Side-chain replacements in a minibinder for a Methylobacterium polyhydroxyalkanoic acid system protein

Target sequence: MPKRLTITVPHALGAAEVRRRIDLHMDWAFRRLEAEKIRVEAEDWLGNRRAFSGSGYGQTARVAIQVADDALEVEALVPWMASLFAPVIESVGRHYVGRLLSDEAA

Starting minibinder, 76 residues: MTAEEIKKQISENPEEFAAFYPQAMRITKRLKKLIDEFFEDDDIYGEFMRTLREIKYVFRRFYRKNFGDEDFDDFD

Structure prediction before any mutation:
């Protein structure tokens, strides 16, 4: 039974700037996941929403990013086995979103 | 999801967890290596390592209790 994980982080950058940063840094993140045997496929932006699917270790997951002018929401549907690592997944996810929204990622 | 929720999840699916356990331990080693490689100089490092250690502890304790030596079970 898949499990839903959600991270919501406020910001004041505006949606266009956050989308720009996501596109700028996405390739690095996906290359890191591929090195860990996780293949990622990304759909195009549909307005302020972008969806991803990941596969590896016999498991699949879906991730969707929704960008608003004042918040970034990341929702993941992960398999039960991967969800056992949810505390780390959520902590790392919040950290990377925080870096994405910081001056360092501009 | 909390450590207690993880304990509940694995206790409801003990045979599935047991089959996953060798891979779970390999994943914890890989995650430790990645955290060391990318975050050792980051203020968040301690939080990531503490979180990973808690998850690893929950996994090992459950596995030992249900598939290992009962002499190591402090919480039954």
């Amino acid at each position: 039974m898949p499990k839903r994980l959600t991270i919501t982080v406020p910001h004041a950058l505006g949606a266009a700037e956050v989308r720009r940063r996501i596109d700028l840094h996405m390739d690095w993140a996906f290359r890191r996941l591929e090195a860990e045997k996780i293949r990622v496929e990304a759909e195009d932006w549909l307005g302020n929403r972008r969806a991803f699917s990941g596969s590896g270790y016999g498991q699949t997951a879906r991730v969707a990013i929704q960008v608003a002018d004042d918040a970034l929401e990341v929702e993941a549907l992960v398999p039960w086995m991967a969800s056992l690592f949810a505390p780390v997944i959520e902590s790392v996810g919040r950290h990377y979103v925080g870096r994405l929204l910081s001056d360092e990622a501009a | 999801m909390t450590a207690e929720e993880i304990k509940k999840q694995i206790s409801e699916n003990p045979e599935e967890f047991a089959a996953f356990y060798p891979q779970a331990m390999r994943i914890t080693k890989r995650l430790k290596k990645l955290i060391d490689e990318f975050f050792e100089d980051d203020d968040i490092y301690g939080e990531f390592m503490r979180t990973l250690r808690e998850i690893k502890y929950v996994f090992r304790r459950f596995y030992r209790k249900n598939f290992g030596d009962e002499d190591f079970d402090d919480f039954d």

The site on the target, a polyhydroxyalkanoic acid system protein from Methylobacterium, was mainly a helical stretch running from hydrophobic W80, M81, L84, F85, P87 and V88 to the more polar S91, H95 and Y96, with R32 and E36 alongside. The binder met it with three helices and their loops. All structures and binding effects here were computed, so they are plausible guesses rather than measurements.

Each mutant was compared with the parent sequence, the best design up to that point. Replacements always refer to the binder.

Q9L replaced a helix 1 glutamine that hydrogen-bonded to target W80. The mutant outperformed the parent sequence in silico. Leucine settled against target L84, suggesting that covering this hydrophobic surface was worth more than the hydrogen bond. Q9L was carried forward.

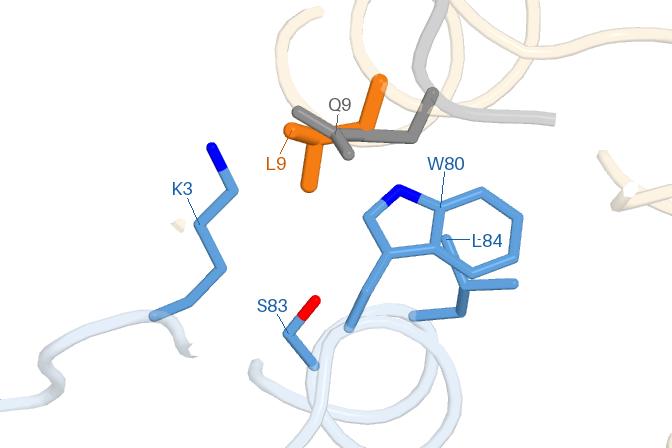
Q9L, with the old side chain in gray, the new one in orange, and target K3, W80, S83 and L84 in blue. These views use one predicted model apiece and draw its polar contacts as dashes; the description keeps to bonds found in a majority of the models.

L31F enlarged a helix 2 leucine that rested on target F85. In silico, it underperformed by a wide margin. The ring reached target V88 and I89 as well as F85, but binder F39, E47 and L52 lost their respective contacts with target Y96, S91 and V88. Extra bulk here probably pried neighboring parts of the interface apart.

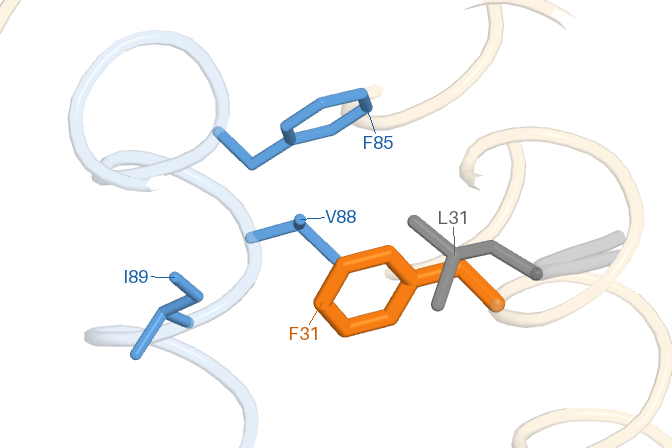
L31F beside target F85, V88 and I89.

F39L removed a helix 2 ring that lay against target H95 and Y96. This mutant greatly underperformed the parent sequence. Leucine only grazed those residues, so the reach and flat face of phenylalanine seemed necessary to engage the aromatic pair.

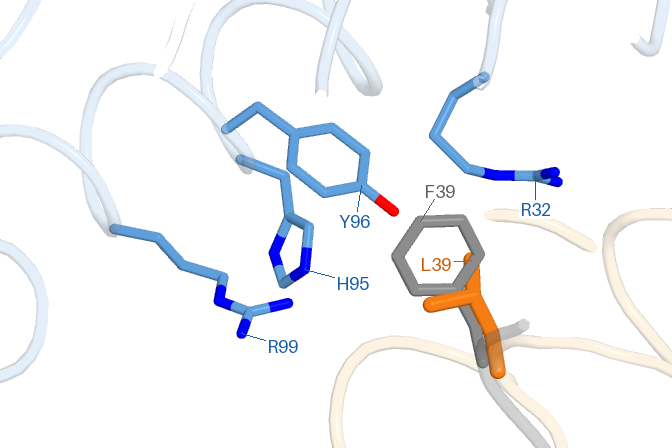
F39L with target R32, H95, Y96 and R99.

D42E lengthened a loop aspartate that hydrogen-bonded to target H95 and formed a salt bridge with target R99. The computed result was about level with the parent sequence, which kept D42. Glutamate held the hydrogen bond without the salt bridge, hinting that the bridge contributed little.

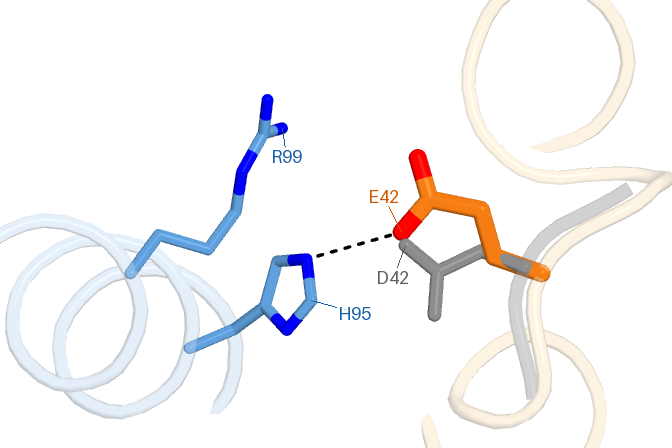
D42E near target H95 and R99.

N13G/I44T/E47L changed a loop asparagine touching target W80, a helix 3 isoleucine against target H95, and a glutamate hydrogen-bonded to target S91. The combination underperformed severely in silico. It could not be placed reliably on the target, leaving no new contacts to interpret. A looser loop, a smaller hydrophobic surface or a missing hydrogen bond could each have contributed.

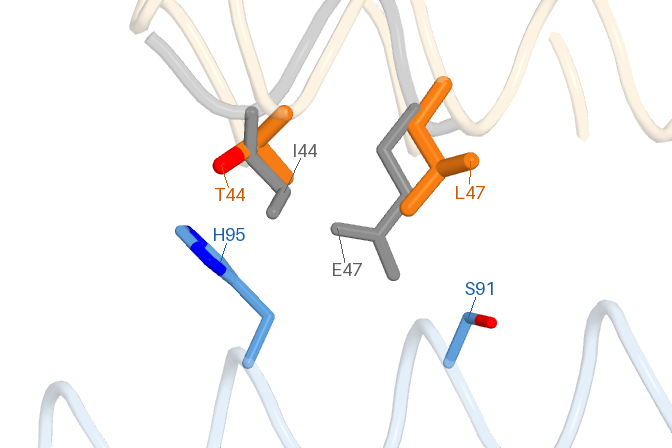
I44T and E47L with target S91 and H95.

F48H put a smaller, polar ring in helix 3, where phenylalanine had covered target S91, V92 and H95. The mutant underperformed in silico. Histidine hydrogen-bonded to target S91 and leaned on P87 and V88, while the binder shifted and its M1 left target A86 and E90. The new bond apparently could not make up for the hydrophobic contact around target V92.

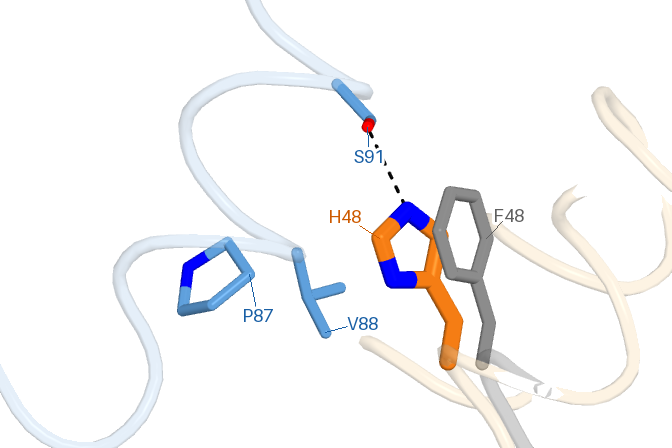
F48H with target P87, V88 and S91, the old binder superimposed on the new pose.

F59L trimmed a helix 3 residue that spanned target L84 and F85. The parent sequence far outperformed it in silico. Leucine reached only F85, and binder I6 also lost target L84. The ring probably helped seat both helices 1 and 3 on this patch.

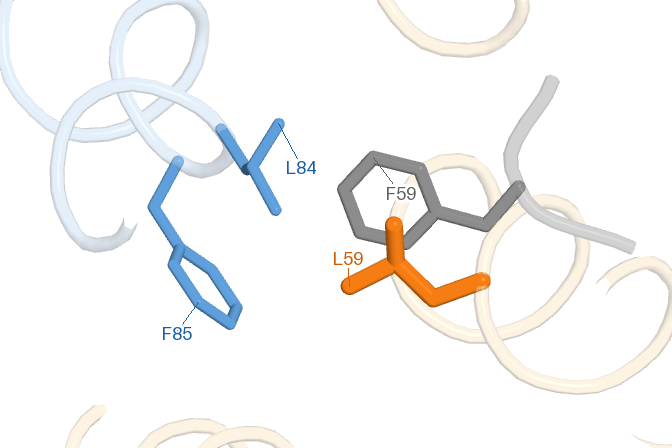
F59L next to target L84 and F85.

Q23N/L31F/F38L altered helix 2, where Q23 had no lasting partner, L31 touched target F85 and F38 touched target R32. The mutant underperformed heavily. In a shifted pose, N23 hydrogen-bonded to the backbone of target Y57, F31 met target F85, V88 and I89, and L38 moved to target H95 and Y96. L31F was the likeliest cause, having done poorly alone, and the other replacements could not be judged separately.

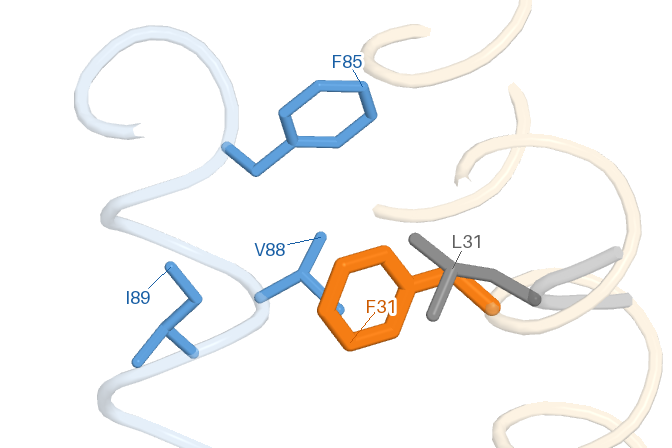
L31F in the triple mutant, with target F85, V88 and I89.

R30L/E47T/I55L replaced an arginine salt-bridged to target E36, the glutamate bonded to target S91, and an isoleucine against target F85, P87 and V88. It underperformed markedly in silico. The binder shifted, with L30 against target E36, I38 and Y57, T47 lacking a stable partner, and L55 touching only target F85. Losing the polar links may have let the helices slide, though no replacement was isolated.

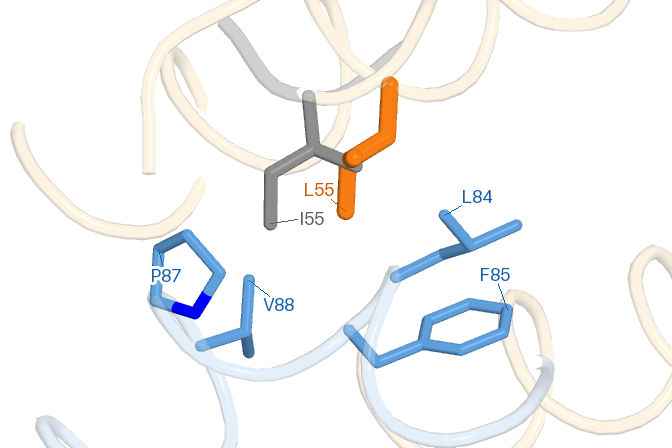
I55L among target L84, F85, P87 and V88.

E47R reversed the charge of the glutamate that hydrogen-bonded to target S91. The mutant fell far below the parent sequence in silico. Arginine found no regular partner, and binder D42 lost its hydrogen bond to target H95. A carboxylate can accept a hydrogen bond from serine whereas the arginine side chain cannot, which may explain the preference.

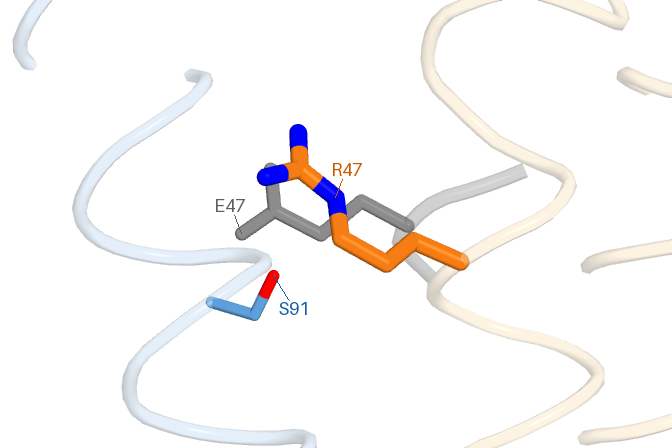
E47R and target S91.

F20L shrank a helix 2 residue nestled among target M81, L84 and F85. In silico, it underperformed sharply. Leucine touched target W80 and M81 instead, and binder I6 lost target L84. As at position 59, a ring seemed better able to bridge target L84 and F85.

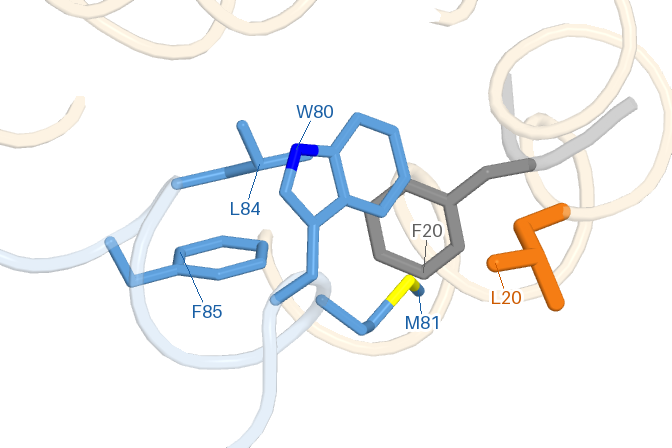
F20L with target W80, M81, L84 and F85.

I6L/L9M/L52N changed an isoleucine on target L84 and P87, a leucine on target L84, and a leucine on target V88. This set greatly underperformed, and no trustworthy pose emerged. Asparagine, being polar and a poor helix former, may have unsettled helix 3, but the helix 1 replacements could also have mattered.

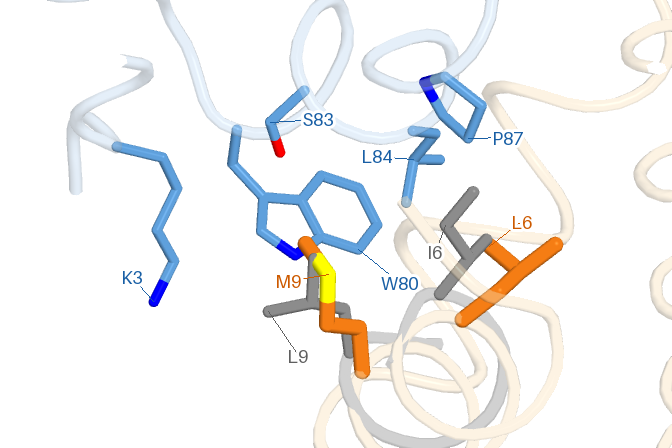
L9M and I6L overlaid on the earlier design's pose, with target K3, W80, S83, L84 and P87.

L9M/I27F/F38Y replaced residues touching target L84, F85 and R32, respectively. The parent sequence outperformed this mutant in silico. F27 and Y38 kept the same partners, while M9 lay against target K3 instead of L84. Uncovering L84 was one possible cost, although the added bulk at binder positions 27 and 38 could not be ruled out.

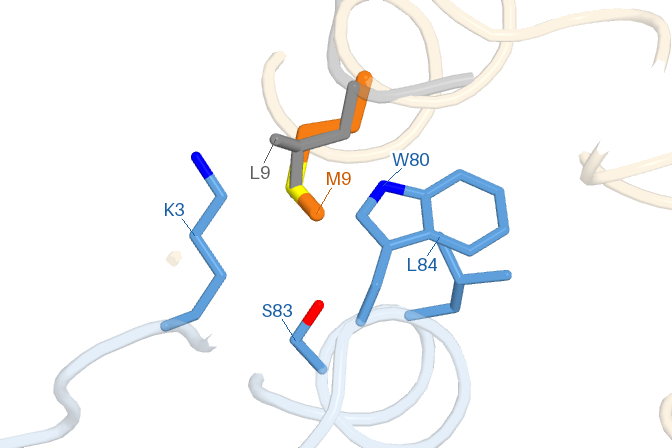
L9M near target K3, W80, S83 and L84.

N13I/D42Q/T51Q altered the asparagine on target W80, the aspartate paired with target H95 and R99, and a helix 3 threonine against target P87 and V88. It underperformed by a large margin in silico. I13 stayed on target W80, Q42 merely brushed target R99, and Q51 hydrogen-bonded to target S91 as binder E47 lost that bond. The longer residue at 51 may have displaced a useful interaction while the loop at 42 lost its hold.

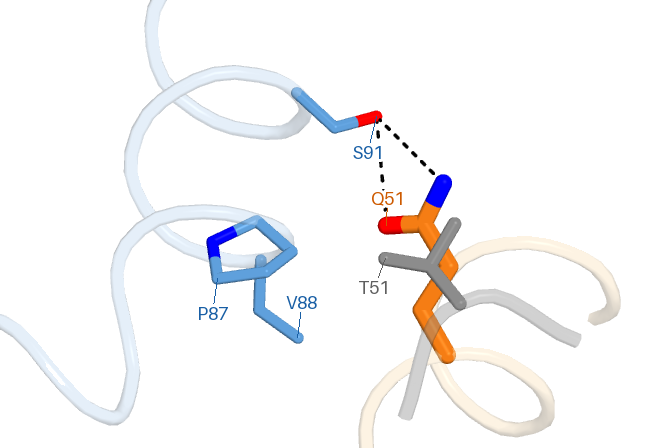
T51Q beside target P87, V88 and S91.

I27W/R30E/F59L changed the isoleucine on target F85, the arginine paired with target E36, and the ring across target L84 and F85. The mutant strongly underperformed in silico. W27 spread over target Y57, Q59, A82 and F85, and L59 retained both partners, but E30 touched target Y57 and brought its negative charge near target E36. Repulsion plausibly added to the cost already seen for F59L alone.

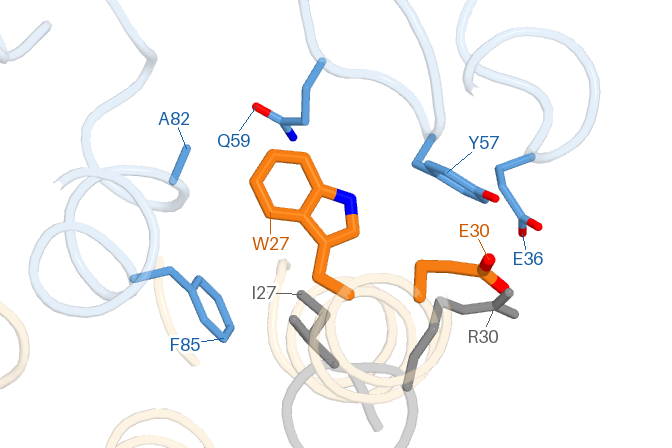
I27W and R30E with target E36, Y57, Q59, A82 and F85.

M1A/R30Y/D42H replaced a methionine that touched target A86 and bonded through its backbone to target E90, along with the partners of target E36 and of target H95 and R99. The parent sequence outperformed it by far. A1 made no lasting contact, Y30 hydrogen-bonded to target E36, and H42 scarcely reached target H95 and R99. Several weakened contacts around the rim probably added up.

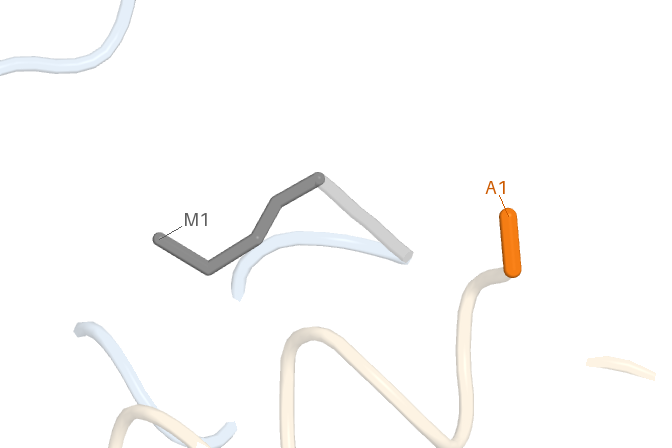
M1A with the old binder superimposed on the new pose, and no target residue near enough to draw.

T28I/F38L/I55L changed a helix 2 threonine on target F85, the phenylalanine on target R32, and the isoleucine on target F85, P87 and V88. This mutant outperformed the parent sequence in silico, and all three replacements were carried forward. I28 lay against target F85, L55 kept target F85 and P87, and L38 hardly touched target R32. Elsewhere, binder L9 reached target S83 and binder E12 formed a salt bridge with target K3, while binder L52 left target V88. A more hydrophobic setting for target F85 may have helped, but no single replacement could be credited.

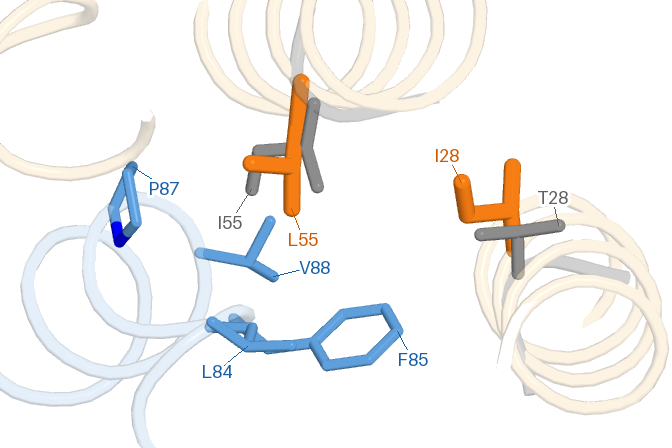
I55L and T28I around target L84, F85, P87 and V88.

I6T/F20Q/A24P altered the isoleucine on target L84 and P87, the ring among target M81, L84 and F85, and an alanine just within reach of target F85. It underperformed the new parent sequence drastically in silico, and its placement was uncertain. Polar side chains probably suited the hydrophobic patch poorly, and proline may have disrupted helix 2.

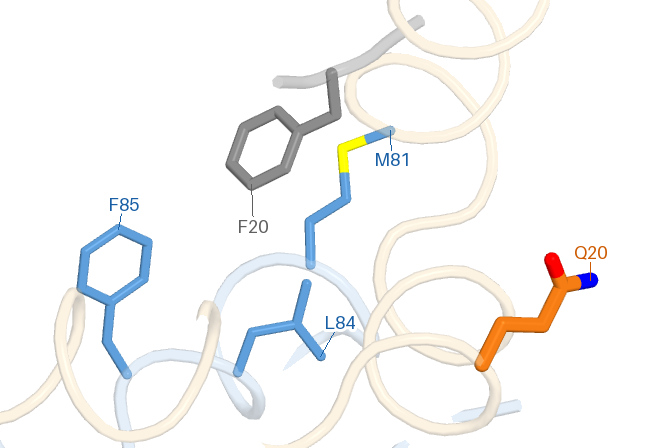
F20Q overlaid on the earlier design's pose, with target M81, L84 and F85.

The best design overall carried Q9L/T28I/F38L/I55L and far outperformed the starting minibinder in silico. Its sequence was: MTAEEIKKLISENPEEFAAFYPQAMRIIKRLKKLIDELFEDDDIYGEFMRTLRELKYVFRRFYRKNFGDEDFDDFD

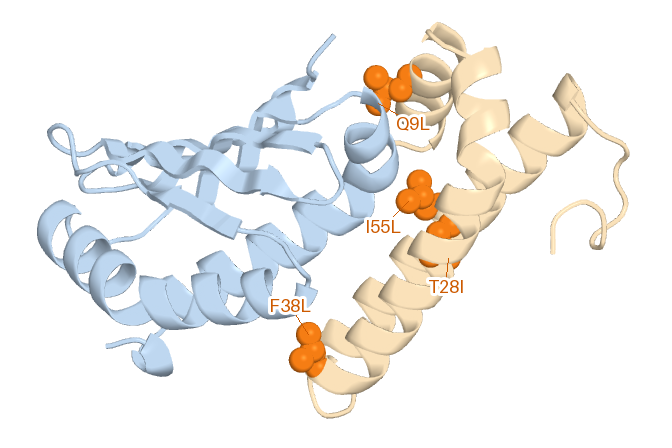
The final complex, with the target in pale blue, the binder in pale orange, and side chains that differ from the start as orange spheres.

For this target, the predictions favored a close-fitting hydrophobic surface around its L84 and F85. On the binder, that meant phenylalanine at 20 and 59, leucine over glutamine at 9, leucine over phenylalanine at 31, and, on evidence from combined replacements only, aliphatic residues at 6, 27, 28 and 55. Farther along, they favored binder F48 against target V92 and H95, and binder F39 against target H95 and Y96, whereas the ring at binder position 38 was dispensable in the best combination.

At the polar rim, the predictions favored binder E47 facing target S91, either acidic residue at 42 facing target H95, and, less certainly, binder R30 facing target E36. They argued against shrinking the binder's rings at 20, 39 and 59, making 48 polar, crowding 31 or reversing the rim charges, even when such a change brought new contacts.